# Replacements in a minibinder against a NifU family Fe-S cluster assembly protein

The binder covers a surface that runs from the target's N-terminal segment, past a cysteine-rich loop, to a pair of arginines near the C-terminus. The target is a SUF system NifU family Fe-S cluster assembly protein from a Betaproteobacteria bacterium, possibly a single domain of it. None of these binders has been made or assayed; all structures and binding effects are computed.

Target sequence: MTTKLYDDVLMEHIRNARNYCVLQDPDREASGTNPLCGDDMTIYIRLAGDRVQQVAFQCTCCGVSMASASMMTEAVSGMPALEVLENVRAFAALLSGSEVPTTGDVNRRALLDTVRRFPARLRCALLPWLTLEAALLGREHARFTS

Starting binder, 85 residues: MEKKLEKLAEEVIKAGADKTDKKFLKEAIKKMKLLKDNPVSEISEEDLSDLQQYLADLAFRAKDKSSYLKKQFEKLEKEFVEKVN

The predicted pose of the binder on its target:
Amino acid sequence: MTTKLYDDVLMEHIRNARNYCVLQDPDREASGTNPLCGDDMTIYIRLAGDRVQQVAFQCTCCGVSMASASMMTEAVSGMPALEVLENVRAFAALLSGSEVPTTGDVNRRALLDTVRRFPARLRCALLPWLTLEAALLGREHARFTS
Amino acid sequence: MEKKLEKLAEEVIKAGADKTDKKFLKEAIKKMKLLKDNPVSEISEEDLSDLQQYLADLAFRAKDKSSYLKKQFEKLEKEFVEKVN
């Protein structure tokens, strides 16, 4: 009766990851490593004025990190950089918290549900967001707060 | 399903497996052996979900190299989902 496999929205982003490529001559680039499992990710950003024109990523990482990056890069492309930073920080805090909002887009909800069901995957879900933050702030490497 | 996965692993290695492919194959085979040796009800949700994700990851990674391998991993994932459900 009850299947406990990953959410179909999450699986779709694993099967068909968006923006999974190297960006040539990026304006910003940062890397991040999940210290628990060794997942490794690079985020590339091209800016147009104060906007994030393009975001891309490469990784050697688990499916949760892959899906999180796919969702993130899709959501932030075209947004003002300061708005992206606010969204990154808000969503990272939400992932790290214990509450699940009753509203929100389907991608965000699927990722939150996955982390609540599988708390060990929190850092997998956070990795792309922290790496994007590092890139926007001009840092070479993301930092996990232990 | 285990024998099919082991045959597909040989095919991926012949097609040029990198470090990530080898990691995902190793983990998928390990989880598939749990499914062979135990009833589904005795296997954790995390192990079942990880197996599904590794099969999907292997299909995704194969898509630009071999449409045959992509389709085979997709078929194996469907068989797995049917067994778990």
């Amino acid at each position: 009766m009850t299947t406990k496999l990953y959410d179909d929205v999450l699986m779709e982003h694993i099967r068909n990851a968006r923006n999974y490529c190297v960006l040539q001559d990026p304006d910003r680039e940062a890397s991040g490593t999940n210290p628990l499992c060794g997942d490794d990710m690079t985020i590339y950003i091209r800016l147009a004025g104060d906007r994030v024109q393009q975001v891309a990523f490469q990784c050697t990482c688990c499916g949760v990190s892959m899906a999180s990056a796919s969702m993130m890069t899709e959501a932030v492309s075209g947004m003002p950089a300061l708005e992206v930073l606010e969204n990154v920080r808000a969503f990272a805090a939400l992932l790290s918290g214990s509450e699940v909002p009753t509203t929100g887009d389907v991608n965000r909800r699927a990722l939150l549900d996955t982390v609540r069901r599988f708390p060990a995957r929190l850092r997998c879900a956070l990795l792309p967001w922290l790496t994007l933050e590092a890139a926007l702030l001009g840092r070479e490497h993301a930092r996990f707060t232990s | 399903m285990e024998k099919k996965l082991e045959k597909l692993a040989e095919e991926v290695i012949k097609a040029g497996a990198d470090k990530t492919d080898k990691k995902f194959l190793k983990e998928a085979i390990k989880k598939m052996k749990l499914l062979k040796d135990n009833p589904v009800s005795e296997i954790s949700e995390e192990d079942l979900s990880d197996l599904q994700q590794y099969l999907a990851d292997l299909a995704f990674r194969a898509k630009d190299k071999s449409s045959y391998l992509k389709k085979q991993f997709e078929k194996l994932e469907k068989e797995f989902v049917e067994k778990v459900n």

Helix 3 of the binder crosses this surface, from target K4, Y6 and F118 at one end to Y20 at the other. Helix 2 reaches target T60, and helix 4 lies against target L5 and R15. Each variant is built from, and compared with, the best design so far.

## E46A

Binder E46, in helix 3, rests against target F118 and forms a salt bridge with target R121. Alanine is predicted to be tolerated. It still touches F118, and the salt bridge appears dispensable. The starting design stays in place.

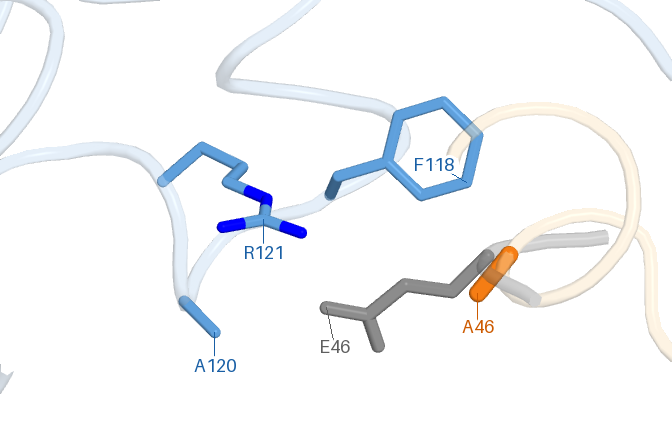
E46A near target F118, A120 and R121, with the old side chain gray, the new one orange and target residues blue. Only one of the repeated predictions is pictured each time, with dashes for its possible hydrogen bonds; only those that persist from model to model count as bonds in the text.

## E77Q

Binder E77, in helix 4, forms a salt bridge with target R15. With glutamine, predicted affinity falls, and E77 stays. The variant cannot be placed reliably on the target. Glutamine keeps the shape but removes the charge, so this polar substitute may offer too little in return for the ion pair.

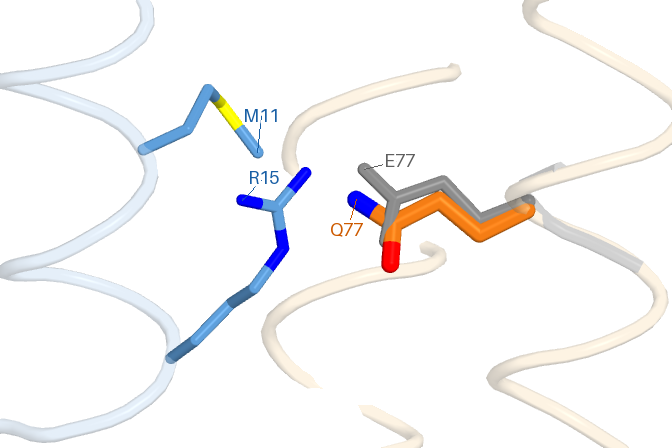
E77Q laid onto the earlier design's pose, near target M11 and R15.

## E77K

Lysine replaces the same binder glutamate opposite target R15. This is predicted to be severely damaging and is dropped. No dependable complex emerges, but repulsion between lysine and arginine is a plausible cause.

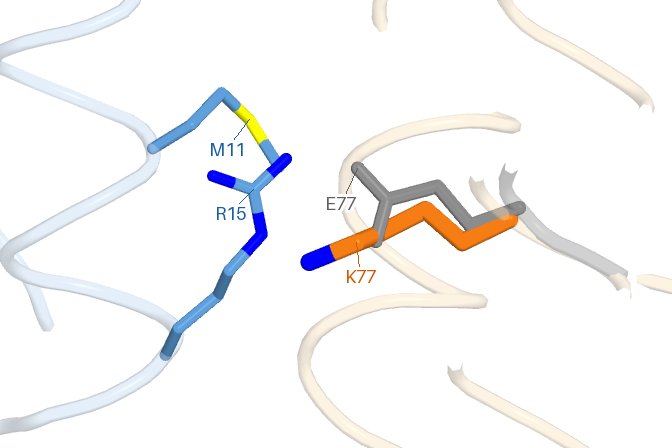
E77K laid onto the earlier design's pose, beside target M11 and R15.

## Q52W

Binder Q52, in helix 3, lies against target L5 and M11. Tryptophan is expected to hurt, so Q52 remains. The binding mode becomes uncertain; the large, rigid ring may not fit despite its hydrophobic neighbors.

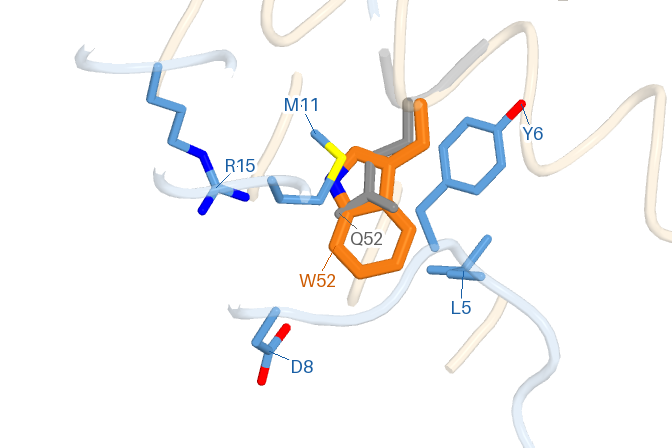
Q52W laid onto the earlier design's pose, near target L5, Y6, M11 and R15.

## R61K

Binder R61, in helix 3, only grazes target Y20. With lysine, predicted affinity rises, and this becomes the best design so far. K61 hydrogen-bonds to the backbone of target C61 and touches target M66. Binder K23, F24 and A56 gain contacts with target C37, C62 and I14 respectively, while binder E46 loses its salt bridge. The slimmer side chain may let the binder settle closer to the cysteine-rich loop.

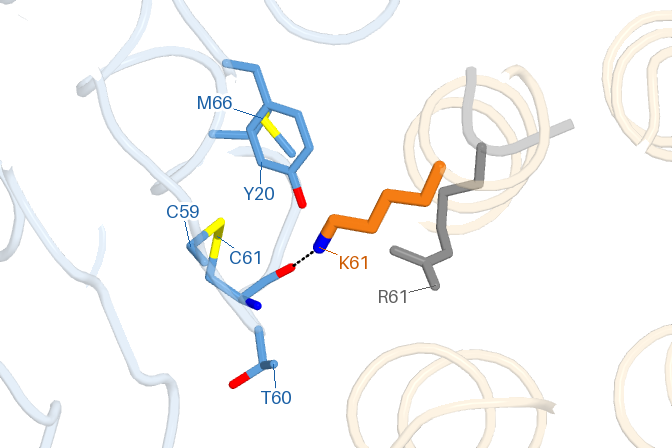
R61K with target Y20, T60, C61 and M66.

## E45M + S49L + N85S

In helix 3, binder E45 touches target K4 and F118 and pairs with target R117. Binder S49 hydrogen-bonds to the backbone of target K4 and Y6 and contacts L5, Y6 and F118. The binder's terminal N85 has no lasting contact.

Predicted affinity falls steeply, and the set is discarded. No reliable complex is obtained. Losing the E45 charge or the S49 hydroxyl could matter, but the effects cannot be separated.

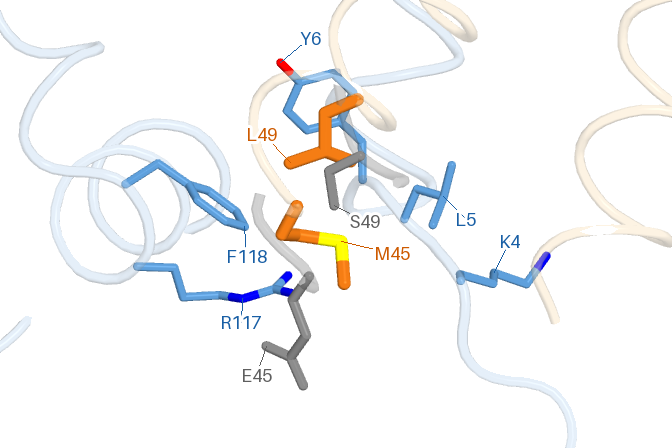
S49L and E45M near target K4, Y6, R117 and F118.

## E45H + D50N + A56P

All three sit in binder helix 3. E45 pairs with target R117, D50 bonds to target Y6 and R121, and A56 touches target I14. The combination is predicted to be highly damaging and is not kept. Its placement is unresolved. It removes acids facing arginines and puts proline inside a helix, and either could contribute.

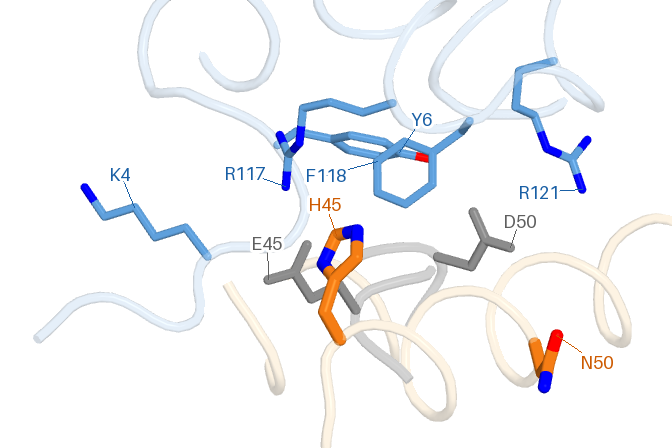
E45H and D50N near target Y6, R117, F118 and R121.

## E46R

Binder E46 now contacts only target F118. Arginine is expected to hurt badly, so glutamate stays. R46 keeps that contact but brings positive charge close to target R121. Despite new backbone bonds elsewhere, binder A56 and K61 lose their links to target I14 and C61. Since alanine is tolerated, repulsion or bulk is a likelier cause than the missing acid.

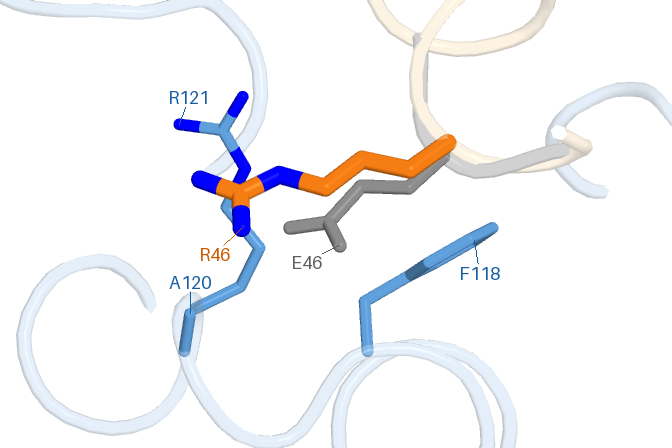
E46R beside target F118, A120 and R121.

## E77F

Phenylalanine takes the place of binder E77, the salt-bridge partner of target R15. Predicted affinity decreases sharply, and the variant is set aside. No trustworthy pose is found. The ring gives up the charge and may be the wrong shape to compensate.

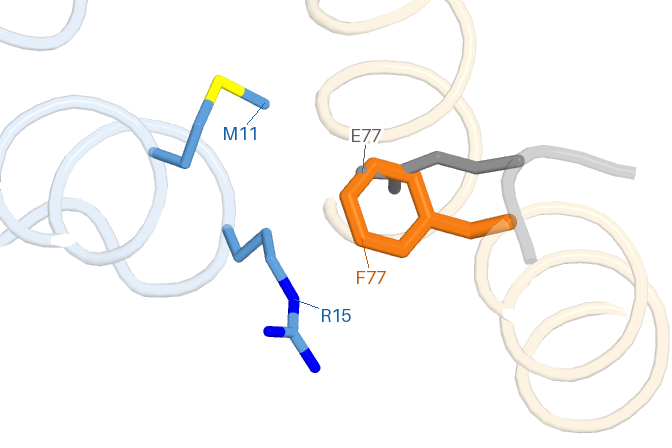
E77F near target M11 and R15.

## F24Y

Binder F24, in helix 2, lies against target C61 and C62. Tyrosine is predicted to be strongly advantageous and is carried forward. Y24 keeps both contacts, touches target D39 and hydrogen-bonds to it. The hydroxyl probably helps by reaching a polar partner without sacrificing ring contact. Farther away, a bond to the backbone of target K4 passes from binder S49 to E45.

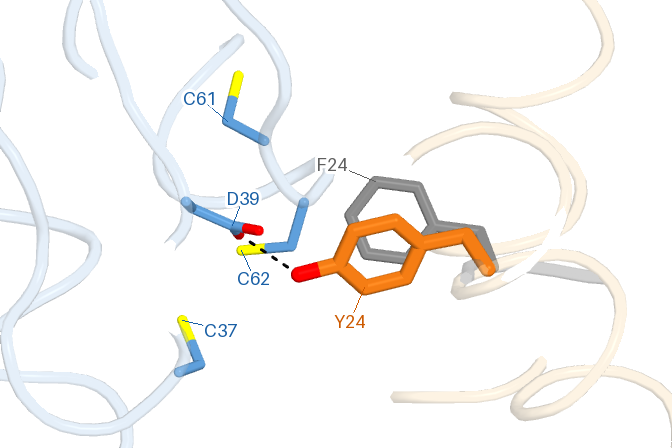
F24Y with target C37, D39, C61 and C62.

## D57Y

Binder D57, in helix 3, touches target G63. With tyrosine, predicted affinity decreases, and the replacement is dropped. Y57 reaches target M66 instead, while binder Y24, E45 and F60 lose close contact with target D39, K4 and N16 respectively. The stiff ring may push the binder slightly out of position.

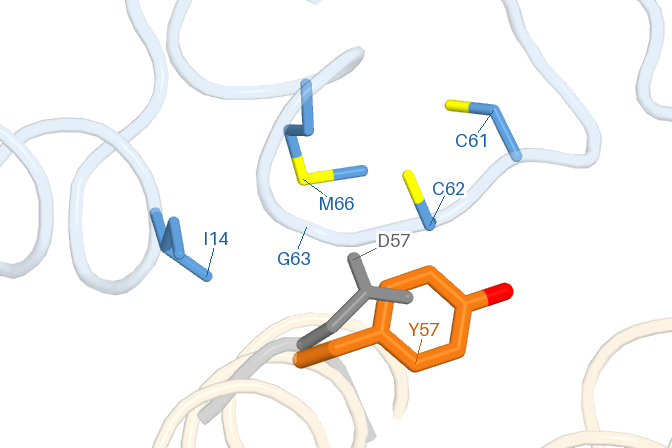
D57Y near target I14, C62, G63 and M66.

## K61P

Binder K61 bonds to the backbone of target C61 and touches target M66. Proline is expected to hurt severely, and lysine is retained. The complex cannot be modelled with confidence. Proline has no hydrogen-bond donor and may also distort helix 3.

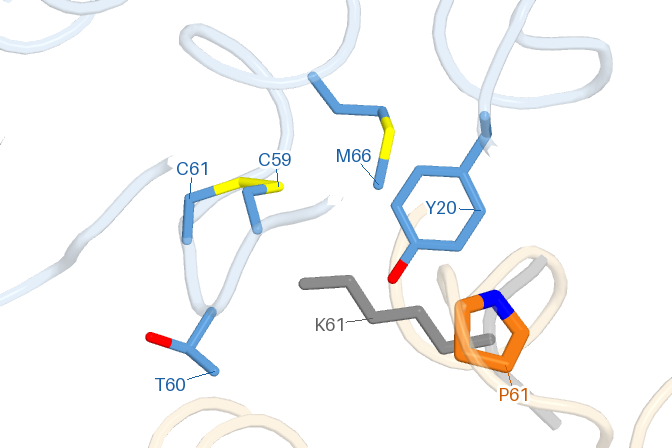
K61P laid onto the earlier design's pose, near target Y20, C61 and M66.

## D57M

Methionine replaces binder D57, which contacts target G63. Predicted affinity increases, giving a new best design so far. M57 fits against target I14, C62, G63 and M66. A flexible, nonpolar chain seems to suit this hydrophobic patch better than a carboxylate or a rigid ring. Binder Y24 meanwhile trades its bond to target D39 for one to the backbone of target C61.

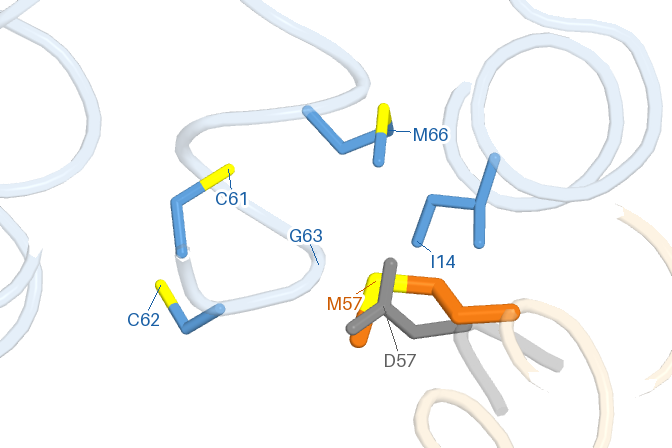
D57M among target I14, C62, G63 and M66.

## E77I

Isoleucine replaces binder E77, still paired with target R15. The change is predicted to be very damaging and is not kept. I77 hardly reaches R15, and although some contacts form elsewhere, binder S49 loses its bonds to the target backbone. The β-branched chain apparently supplies too little contact to offset the salt bridge.

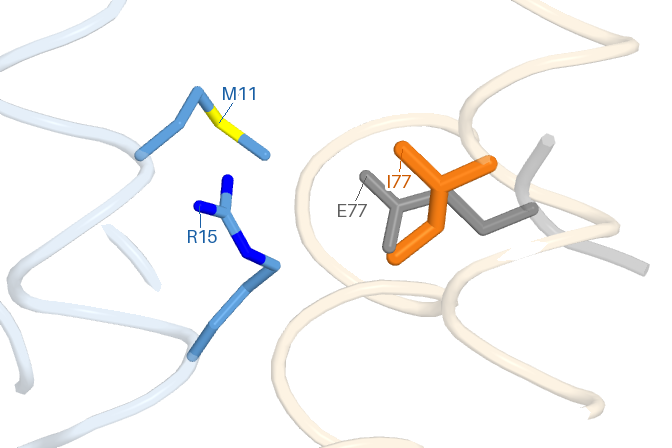
E77I beside target M11 and R15.

## K23Y + S41D + Q53L

Binder K23, in helix 2, pairs with target D39 and touches target T60. Binder S41, in a loop, brushes target K4. Binder Q53, in helix 3, contacts target Y6 and bonds to the backbone of target G63.

Predicted affinity falls a long way, and the set is rejected. Y23 keeps only the T60 contact, and D41 makes none that persists. L53 touches target Y6, M11, I14 and G63, but binder S49 and D50 lose their hydrogen bonds to Y6. The added hydrophobic contact may not repay the lost polar bonds, though no single replacement can be blamed.

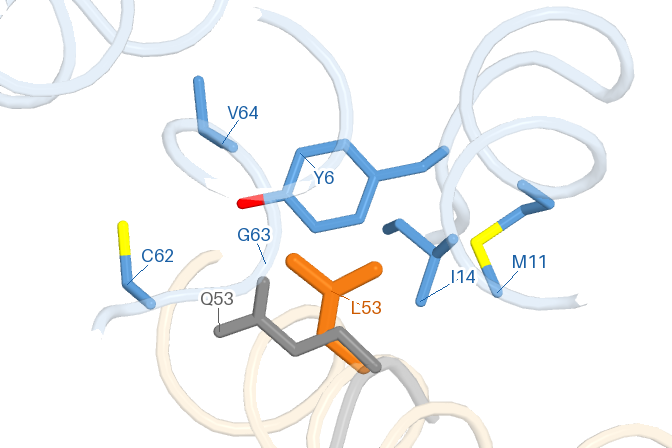
Q53L among target Y6, M11, I14 and G63.

## K31Y + Q53G + Q72E

Binder K31 in helix 2 and Q72 in helix 4 have no persistent target contact, while Q53 meets target Y6 and G63. Together the replacements are expected to help, and all three are carried forward.

Y31 and E72 remain off the interface, and G53 just brushes target I14. Binder Y24 and E46 gain contact with target T60 and R121, while the K23 salt bridge and the D50 bond to target Y6 disappear. These contacts do not clearly explain the gain, which belongs to the whole set.

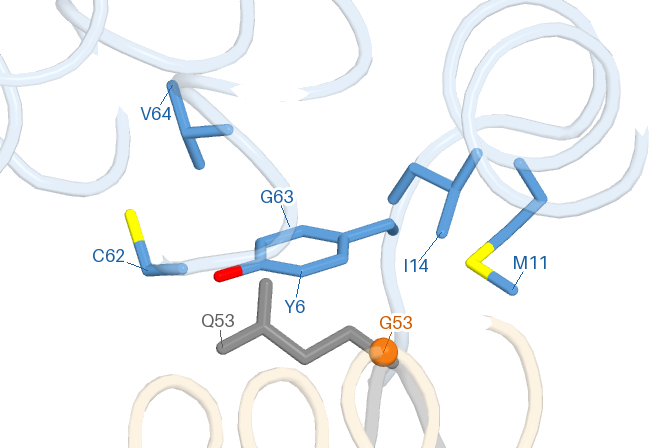
Q53G near target Y6, M11, I14 and G63.

## E77L

Leucine replaces binder E77 and its salt bridge to target R15. It is predicted to be tolerated, with no clear gain, so E77 stays. L77 lies against R15, and binder Q52 takes over from S49 in bonding to the backbone of target Y6. Leucine may fit along the arginine well enough to offset the lost charge. The binder has also changed since the other position 77 variants, so shape may not be the only difference.

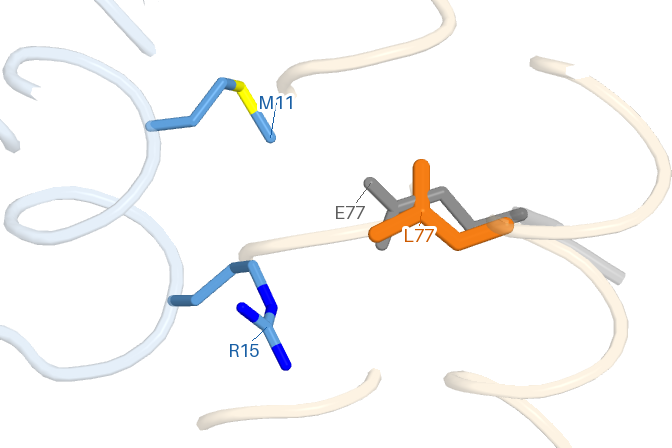
E77L beside target M11 and R15.

## E45Q + F60M + E77K

Binder E45 and E77 pair with target R117 and R15, and binder F60, in helix 3, covers target R15, N16, A17 and Y20. Predicted affinity decreases greatly, and the set is dropped. Q45 retains only target F118, M60 exchanges N16 for target M66, and K77 puts like charge next to R15. E77K alone is predicted to be severely damaging in the starting design, so it may account for much of this.

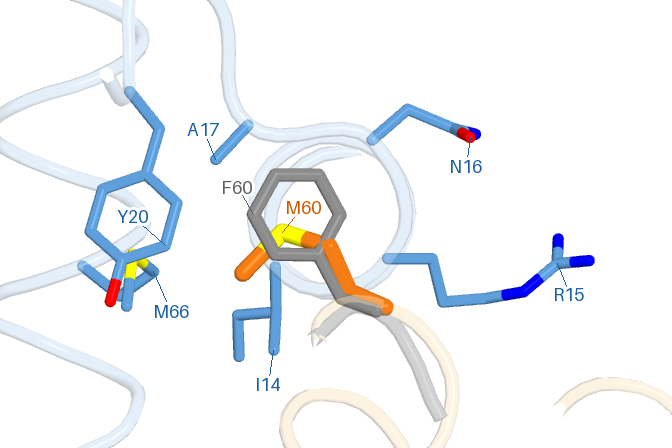
F60M near target R15, N16, A17, Y20 and M66.

## S49Q

Binder S49 touches target L5 and Y6 and bonds to the Y6 backbone. With glutamine, predicted affinity is essentially unchanged, and serine stays. Q49 adds hydrogen bonds to target R121 and the L5 backbone and reaches target F118, but binder E46 loses its salt bridge to R121. The gains and losses may cancel.

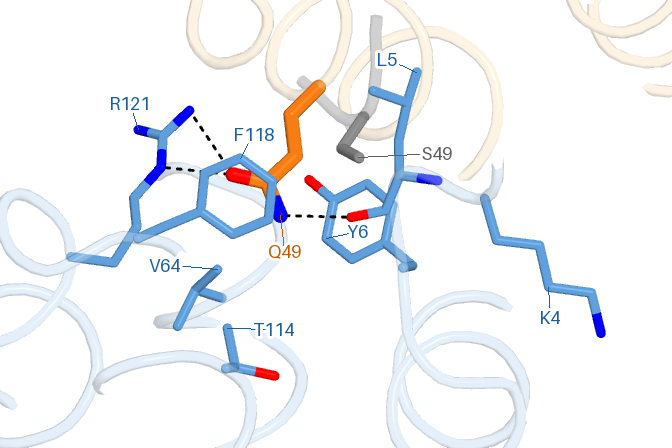
S49Q among target L5, Y6, F118 and R121.

## The final design

The best design overall carries F24Y + K31Y + Q53G + D57M + R61K + Q72E. Its predicted affinity is far above that of the start, and its interface is modelled with confidence.

Final binder: MEKKLEKLAEEVIKAGADKTDKKYLKEAIKYMKLLKDNPVSEISEEDLSDLQGYLAMLAFKAKDKSSYLKKEFEKLEKEFVEKVN

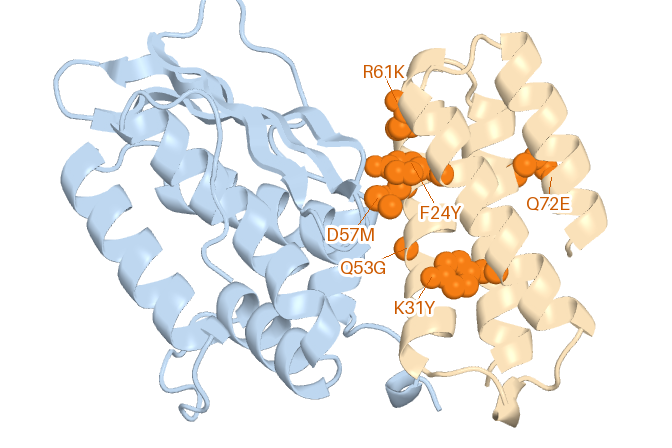
The whole final complex, with the target pale blue, the binder pale orange and side chains that differ from the start as orange spheres.

## What this target wants from a binder

Around the target's cysteine-rich loop, the predictions favor tyrosine at binder position 24, offering both a ring and a hydroxyl, and flexible methionine at 57, against target C62, G63 and M66. They prefer lysine to arginine at 61, although its contacts do not persist in the final model.

The target's arginines are met by acids: binder E45 faces R117, E46 and D50 face R121, and E77 faces R15. Alanine at 46 and leucine at 77 are each tolerated in one background, while the acids at 45 and 50 are never replaced in isolation.

Binder F60 covers target R15, N16, A17 and Y20, and nonpolar F80, V81 and V84 cover target L5. Serine or glutamine at 49 hydrogen-bonds to the target's N-terminal backbone.

The predictions disfavor positive charge at 46 or 77, glutamine, isoleucine or phenylalanine at 77, tryptophan at 52, tyrosine at 57 and proline in helix 3.